Mutating a nanobody against an Enterococcus LexA repressor DNA-binding domain-containing protein

The starting design is a 115-residue nanobody, modelled against a mostly helical surface of a LexA repressor DNA-binding domain-containing protein from Enterococcus.

Target: MPRKDRILLFIDEYMQAQGCAPTIREICANEEIKTTSLVYRHLLRLEKRGLIYRAYRFKSRSVRFTDEGKVYVKALRQALLADEKQTHANEE

Starting nanobody: QLQLVESGGGLVQAGGSMRLSCAASRNIASDIVGWHRQAPGKQRELVAKIFSALITYADSVKGRFTISRDNTKNTVYLQMNSLKVEDTAVYYCAAYVFPEDAWYWGQGTQVTVSS

Residues are numbered sequentially along each chain, not by an antibody scheme. Structures and outcomes are computed, not measured: each mutation's effect is inferred from how a model rates the predicted interface.

In the nanobody's CDR2, F51 rests on target F10, E13 and Y14, while S52 and the A53 backbone hydrogen-bond to target E13. In CDR3, F98 meets the same two target rings and D101 forms a salt bridge with target R25. This design is the first template, the running best on which each trial is built and against which it is judged.

Trial 1 makes A53->G + I55->R. The A53 backbone bonds to target E13, and I55 has no lasting contact. Predicted affinity increases, and this variant becomes the template. G53 keeps the bond, R55 grazes target L80 and E84, and binder K49 gains a hydrogen bond to target N30. A positive charge near E84 may help, though either mutation could be responsible.

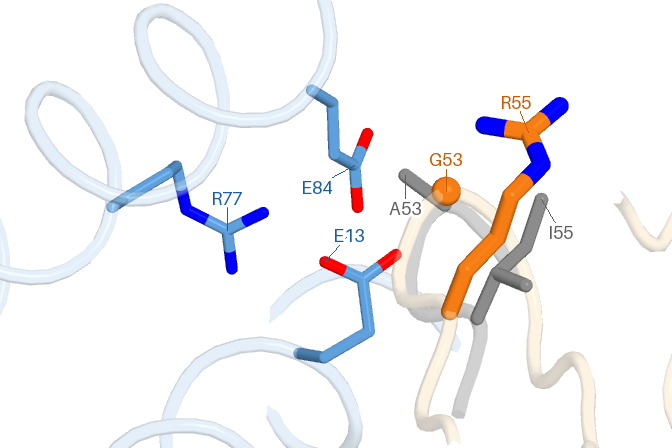
A53->G + I55->R near target E13, R77 and E84, with old side chains gray, new ones orange and target residues blue. These views use one predicted model apiece and draw its polar contacts as dashes; a bond that most other predictions lack is treated as absent in the text.

Trial 2 tries V33->M + F51->Y. V33 makes no regular contact, while F51 lies against target F10, E13 and Y14. Predicted affinity is essentially unchanged, so the template stays. M33 remains out of contact, Y51 keeps the packing and hydrogen-bonds to target Q18, and binder R55 gains a salt bridge with target E84. Added polar contacts do not guarantee a gain.

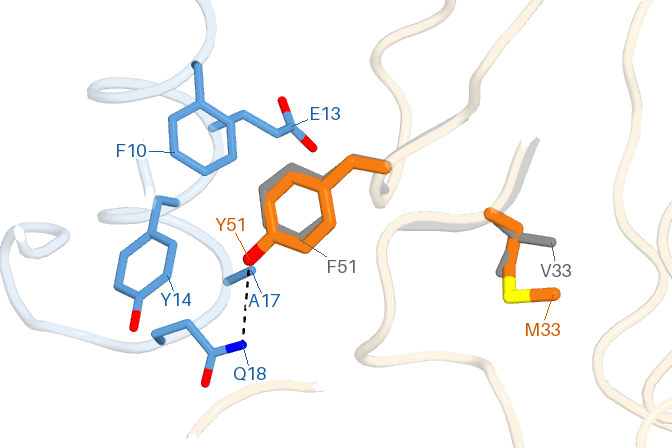
V33->M + F51->Y with target F10, E13, Y14 and Q18.

Trial 3 combines L54->I + D101->N. L54 touches target L9 and E13, and D101 pairs with target R25. The variant is a much poorer predicted binder. I54 additionally reaches target L80, but N101 trades the salt bridge for a hydrogen bond to target E26, and binder G53 loses its bond to target E13. The missing charge or a shifted CDR2 could explain the drop.

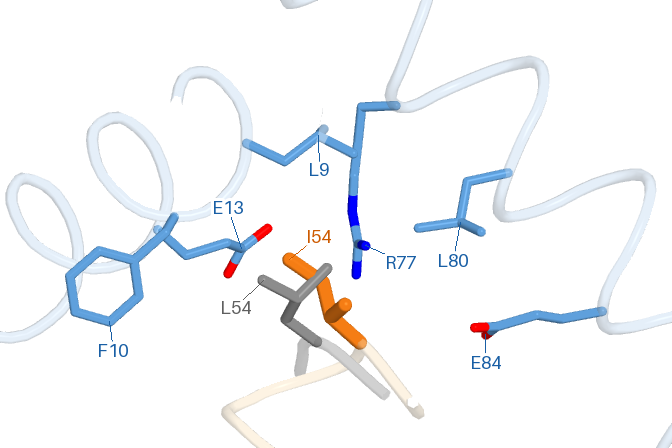
L54->I among target L9, E13 and L80.

Trial 4 introduces S30->R + F51->K + F98->W. S30 brushes target Q18, and both phenylalanines lean on target F10 and Y14. Predicted affinity decreases sharply. The model cannot place the nanobody reliably, perhaps because the aromatic cluster is disrupted.

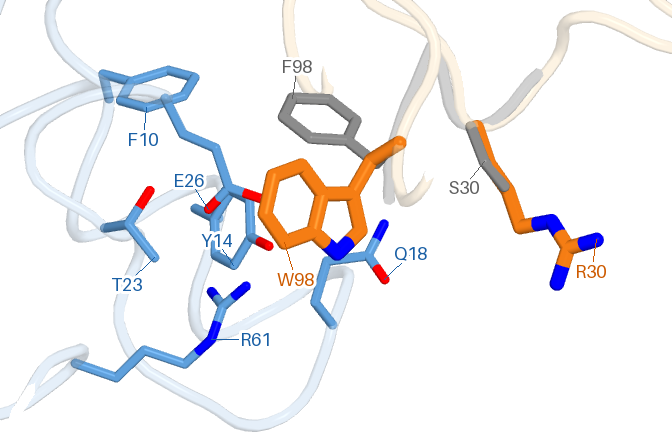
S30->R + F98->W, overlaid on the template's pose, near target F10, Y14 and Q18.

In trial 5, F51->K + D101->W replaces the ring beside target F10 and Y14 and the acid paired with target R25. This is expected to reduce affinity greatly. No dependable binding mode emerges, plausibly because ring packing and a salt bridge are removed together.

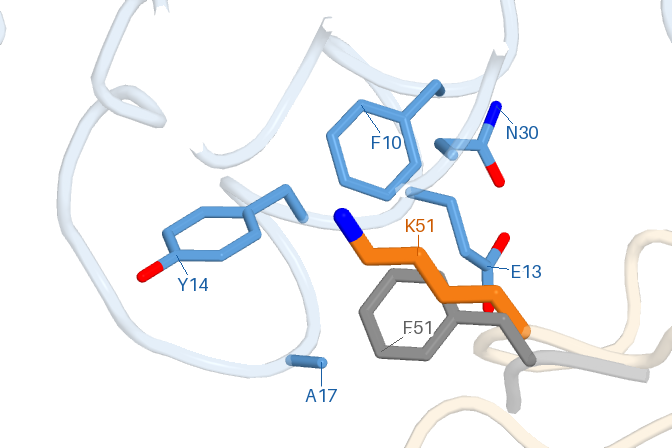
F51->K, overlaid on the template's pose, beside target F10, E13 and Y14.

Trial 6, E100->D, shortens a CDR3 acid that has no consistent contact with the target. Predicted affinity is higher, and the mutation is carried forward. D100 also stays clear of the target. Elsewhere, binder R55 forms a salt bridge with target E84 and binder T66 hydrogen-bonds to target E91, while binder I32 and W103 lose their packing with target F10 and A29, respectively. No direct contact explains the gain, which may reflect altered loop shape.

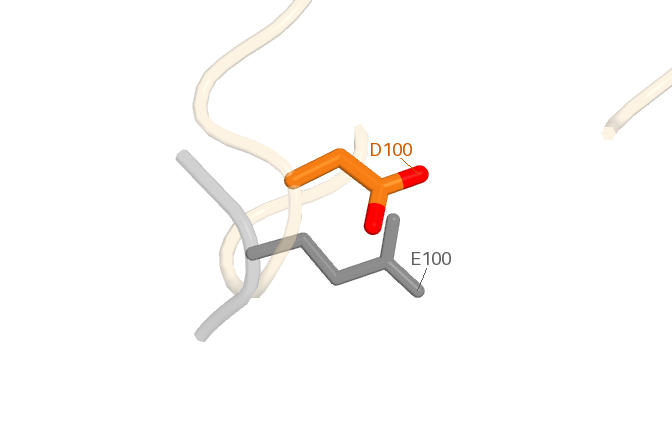
E100->D, with no target residue close enough to draw.

Trial 7 makes F51->T + G53->N + D101->F, at residues that meet the target's F10 and Y14 rings, E13 and R25, respectively. By the model, this variant is far less likely to bind. Its placement is uncertain. Threonine probably cannot fill in for a ring, and phenylalanine offers R25 no countercharge.

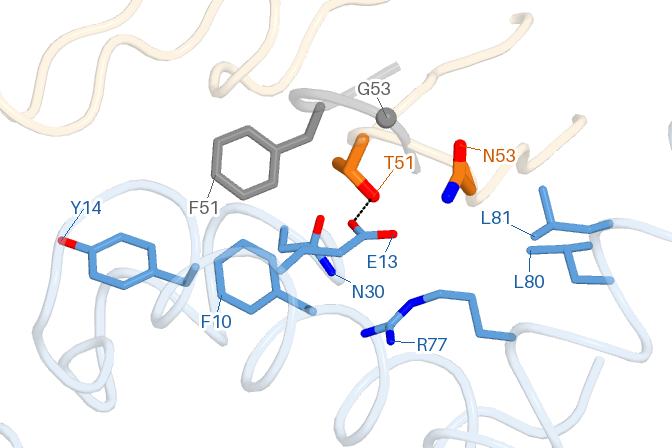
F51->T + G53->N near target F10, E13 and Y14.

Trial 8 tests S52->H + R55->H + W103->V. In the template, S52 bonds to target E13, R55 pairs with target E84, and W103 lies against target E32. Predicted affinity is lower. H52 touches target E13 and A17 without the hydrogen bond, H55 only skims E84, and V103 falls out of contact. A new salt bridge from binder K62 to target D83 apparently cannot offset the losses.

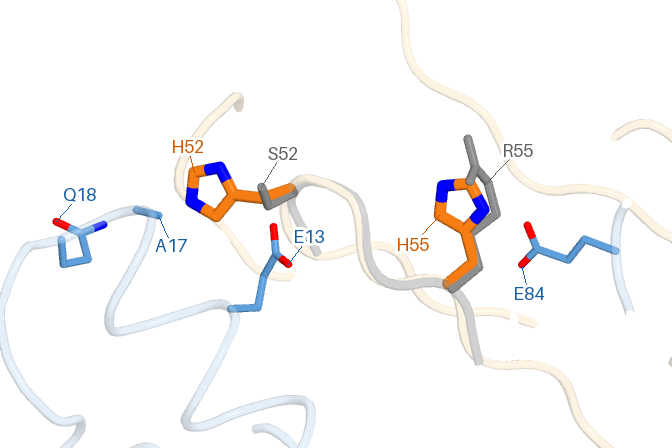
S52->H + R55->H with target E13, A17 and E84.

Trial 9 changes only F51->N, at the ring that meets target F10, E13 and Y14. Predicted affinity decreases steeply, and the model finds no trustworthy arrangement. Here position 51 is isolated, suggesting that a small polar amide cannot replace a broad aromatic face against this patch.

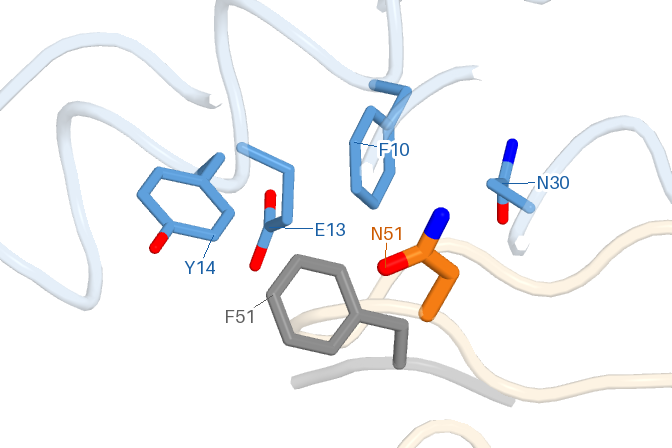
F51->N, overlaid on the template's pose, facing target F10, E13 and Y14.

Trial 10 pairs F51->R + R55->Y, altering that same ring and the partner of target E84. The result is a far poorer predicted binder, with no reliable structure for the complex. Arginine's flat but charged tip seems an unsuitable substitute for the ring, though losing the charge at 55 may contribute.

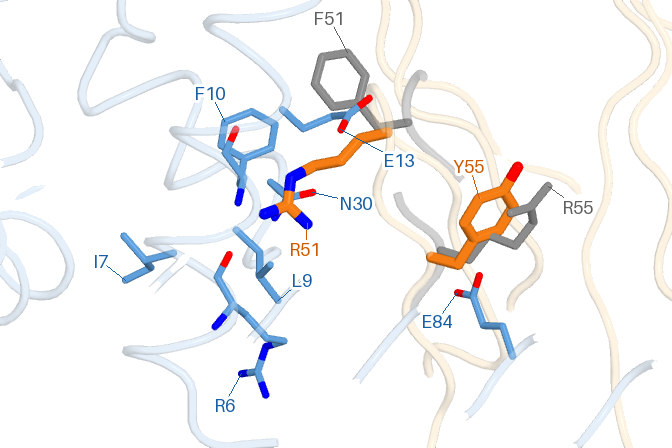
F51->R + R55->Y, overlaid on the template's pose, near target F10, E13 and E84.

Trial 11 applies S52->V + G53->H + F98->K. S52 and G53 bond to target E13, and F98 contacts target F10, Y14 and E26. The combination is expected to reduce affinity. H53 preserves the backbone bond, but V52 has no hydroxyl to offer E13. K98 hydrogen-bonds to Y14 and lets go of F10. Either loss could account for the decline.

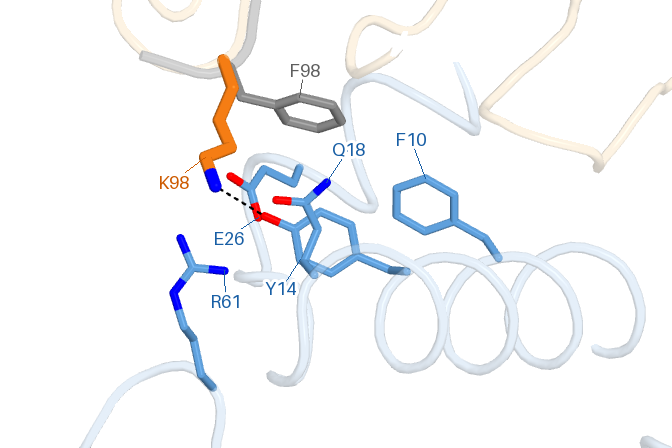
F98->K beside target F10, Y14 and E26.

Trial 12 makes F51->E + S52->N + F98->R, changing both rings that face target F10 and Y14 and the serine bonded to target E13. Predicted affinity is much lower, and the binding mode is unresolved. Charged side chains probably suit the aromatic patch poorly, and binder E51 may also repel target E13.

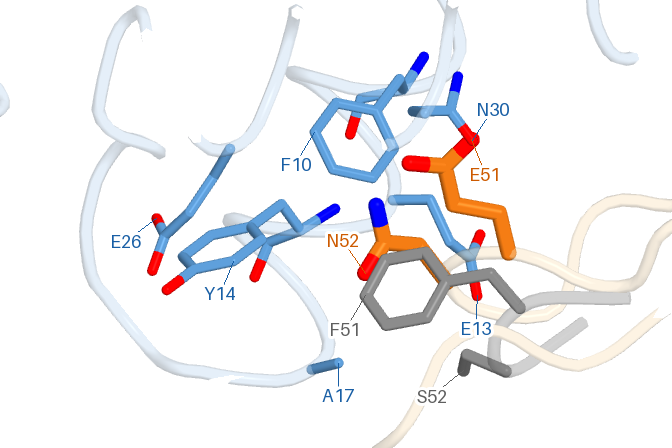
F51->E + S52->N, overlaid on the template's pose, with target F10, E13 and Y14.

Trial 13 tries S52->R + L54->D + R55->Y. S52 bonds to target E13, L54 rests on target L9 and E13, and R55 pairs with target E84. The model makes binding far less likely and gives no firm placement. One possible cause is putting an acid beside the target's nonpolar L9 and acidic E13.

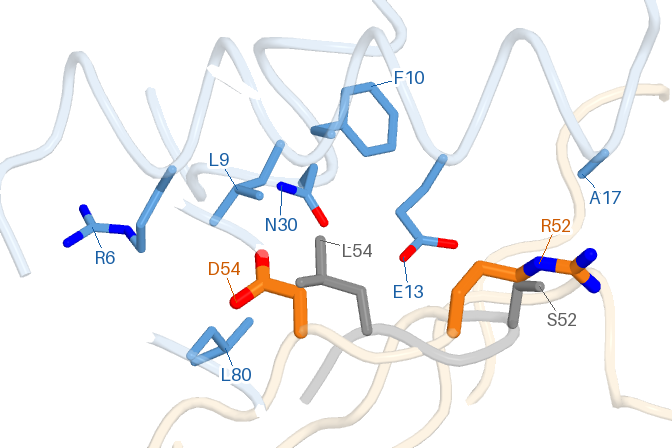
S52->R + L54->D near target L9, E13 and A17.

Trial 14 combines S30->K + F51->Y + P99->R. S30 lightly touches target Q18, F51 sits on target F10, E13 and Y14, and P99 has no stable contact. These mutations are expected to enhance affinity, and all three enter the template. Y51 retains the packing and hydrogen-bonds to Q18, K30 only brushes Q18, and R99 stays out of contact. Binder W103 regains target A29. Because Y51 makes the same bond in trial 2 without a gain, the bond alone may not explain this result. The added positive charges might complement the target's acidic residues from a distance.

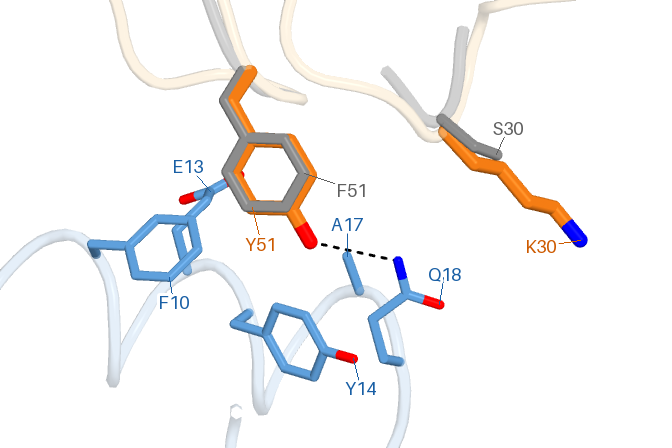
S30->K + F51->Y with target F10, Y14 and Q18.

Trial 15 introduces K49->N + W103->R. K49 hydrogen-bonds to the backbone and side chain of target N30, and W103 covers target A29 and E32. Predicted affinity decreases greatly, leaving the complex poorly defined. Asparagine may be too short to reach N30, and arginine may lack the surface to cover A29.

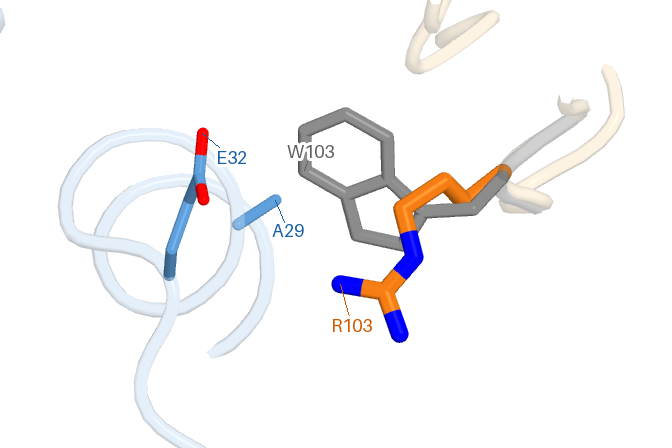
W103->R, overlaid on the template's pose, next to target A29 and E32.

Trial 16, S52->K, replaces the serine that hydrogen-bonds to target E13. The variant is a poorer predicted binder. K52 lies along target E13 and A17 with neither a hydrogen bond nor a salt bridge, and binder Y51 loses its bond to target Q18. A small, well-placed hydroxyl seems more useful here than an opposite charge.

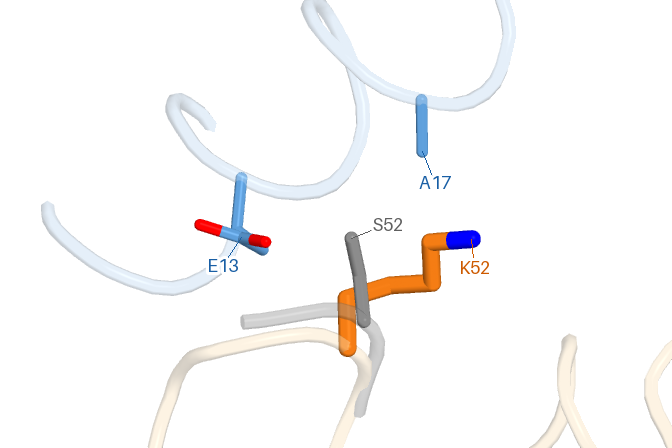
S52->K beside target E13 and A17.

Trial 17, W103->M, changes the residue resting on target A29 and E32. Predicted affinity is lower. M103 holds no lasting contact, suggesting that a flexible nonpolar chain cannot match the broad, rigid indole.

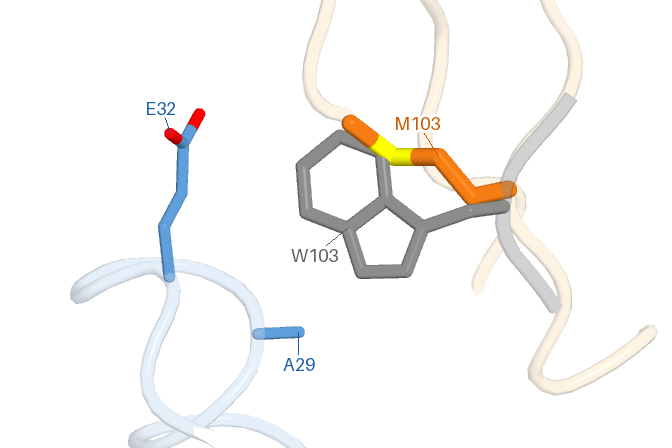
W103->M near target A29 and E32.

The best design overall comes from trial 14 and carries S30->K + F51->Y + A53->G + I55->R + P99->R + E100->D. Its predicted affinity is much higher than the starting design's, and its interface is modelled with confidence.

Final nanobody: QLQLVESGGGLVQAGGSMRLSCAASRNIAKDIVGWHRQAPGKQRELVAKIYSGLRTYADSVKGRFTISRDNTKNTVYLQMNSLKVEDTAVYYCAAYVFRDDAWYWGQGTQVTVSS

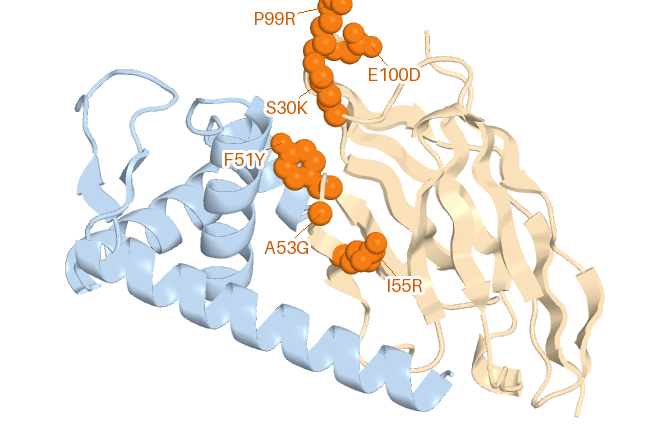
The final complex, with the target pale blue, the nanobody pale orange and side chains that differ from the start as orange spheres.

Against this target, the predictions favor aromatic binder residues at 51 and 98, facing target F10 and Y14. Position 51 accepts phenylalanine or tyrosine, while the evidence for F98 comes only from combined mutations. Single mutations support a small hydroxyl at binder 52 for target E13 and tryptophan at binder 103 for target A29 and E32.

Less directly, the predictions favor lysine at binder 49 for target N30, leucine at 54 for target L9, and salt bridges from binder R55 to target E84 and from binder D101 to target R25. Away from direct contact, they prefer aspartate to glutamate at binder 100. They disfavor larger side chains at 52, combinations that remove either salt bridge and, above all, a nonaromatic residue at 51.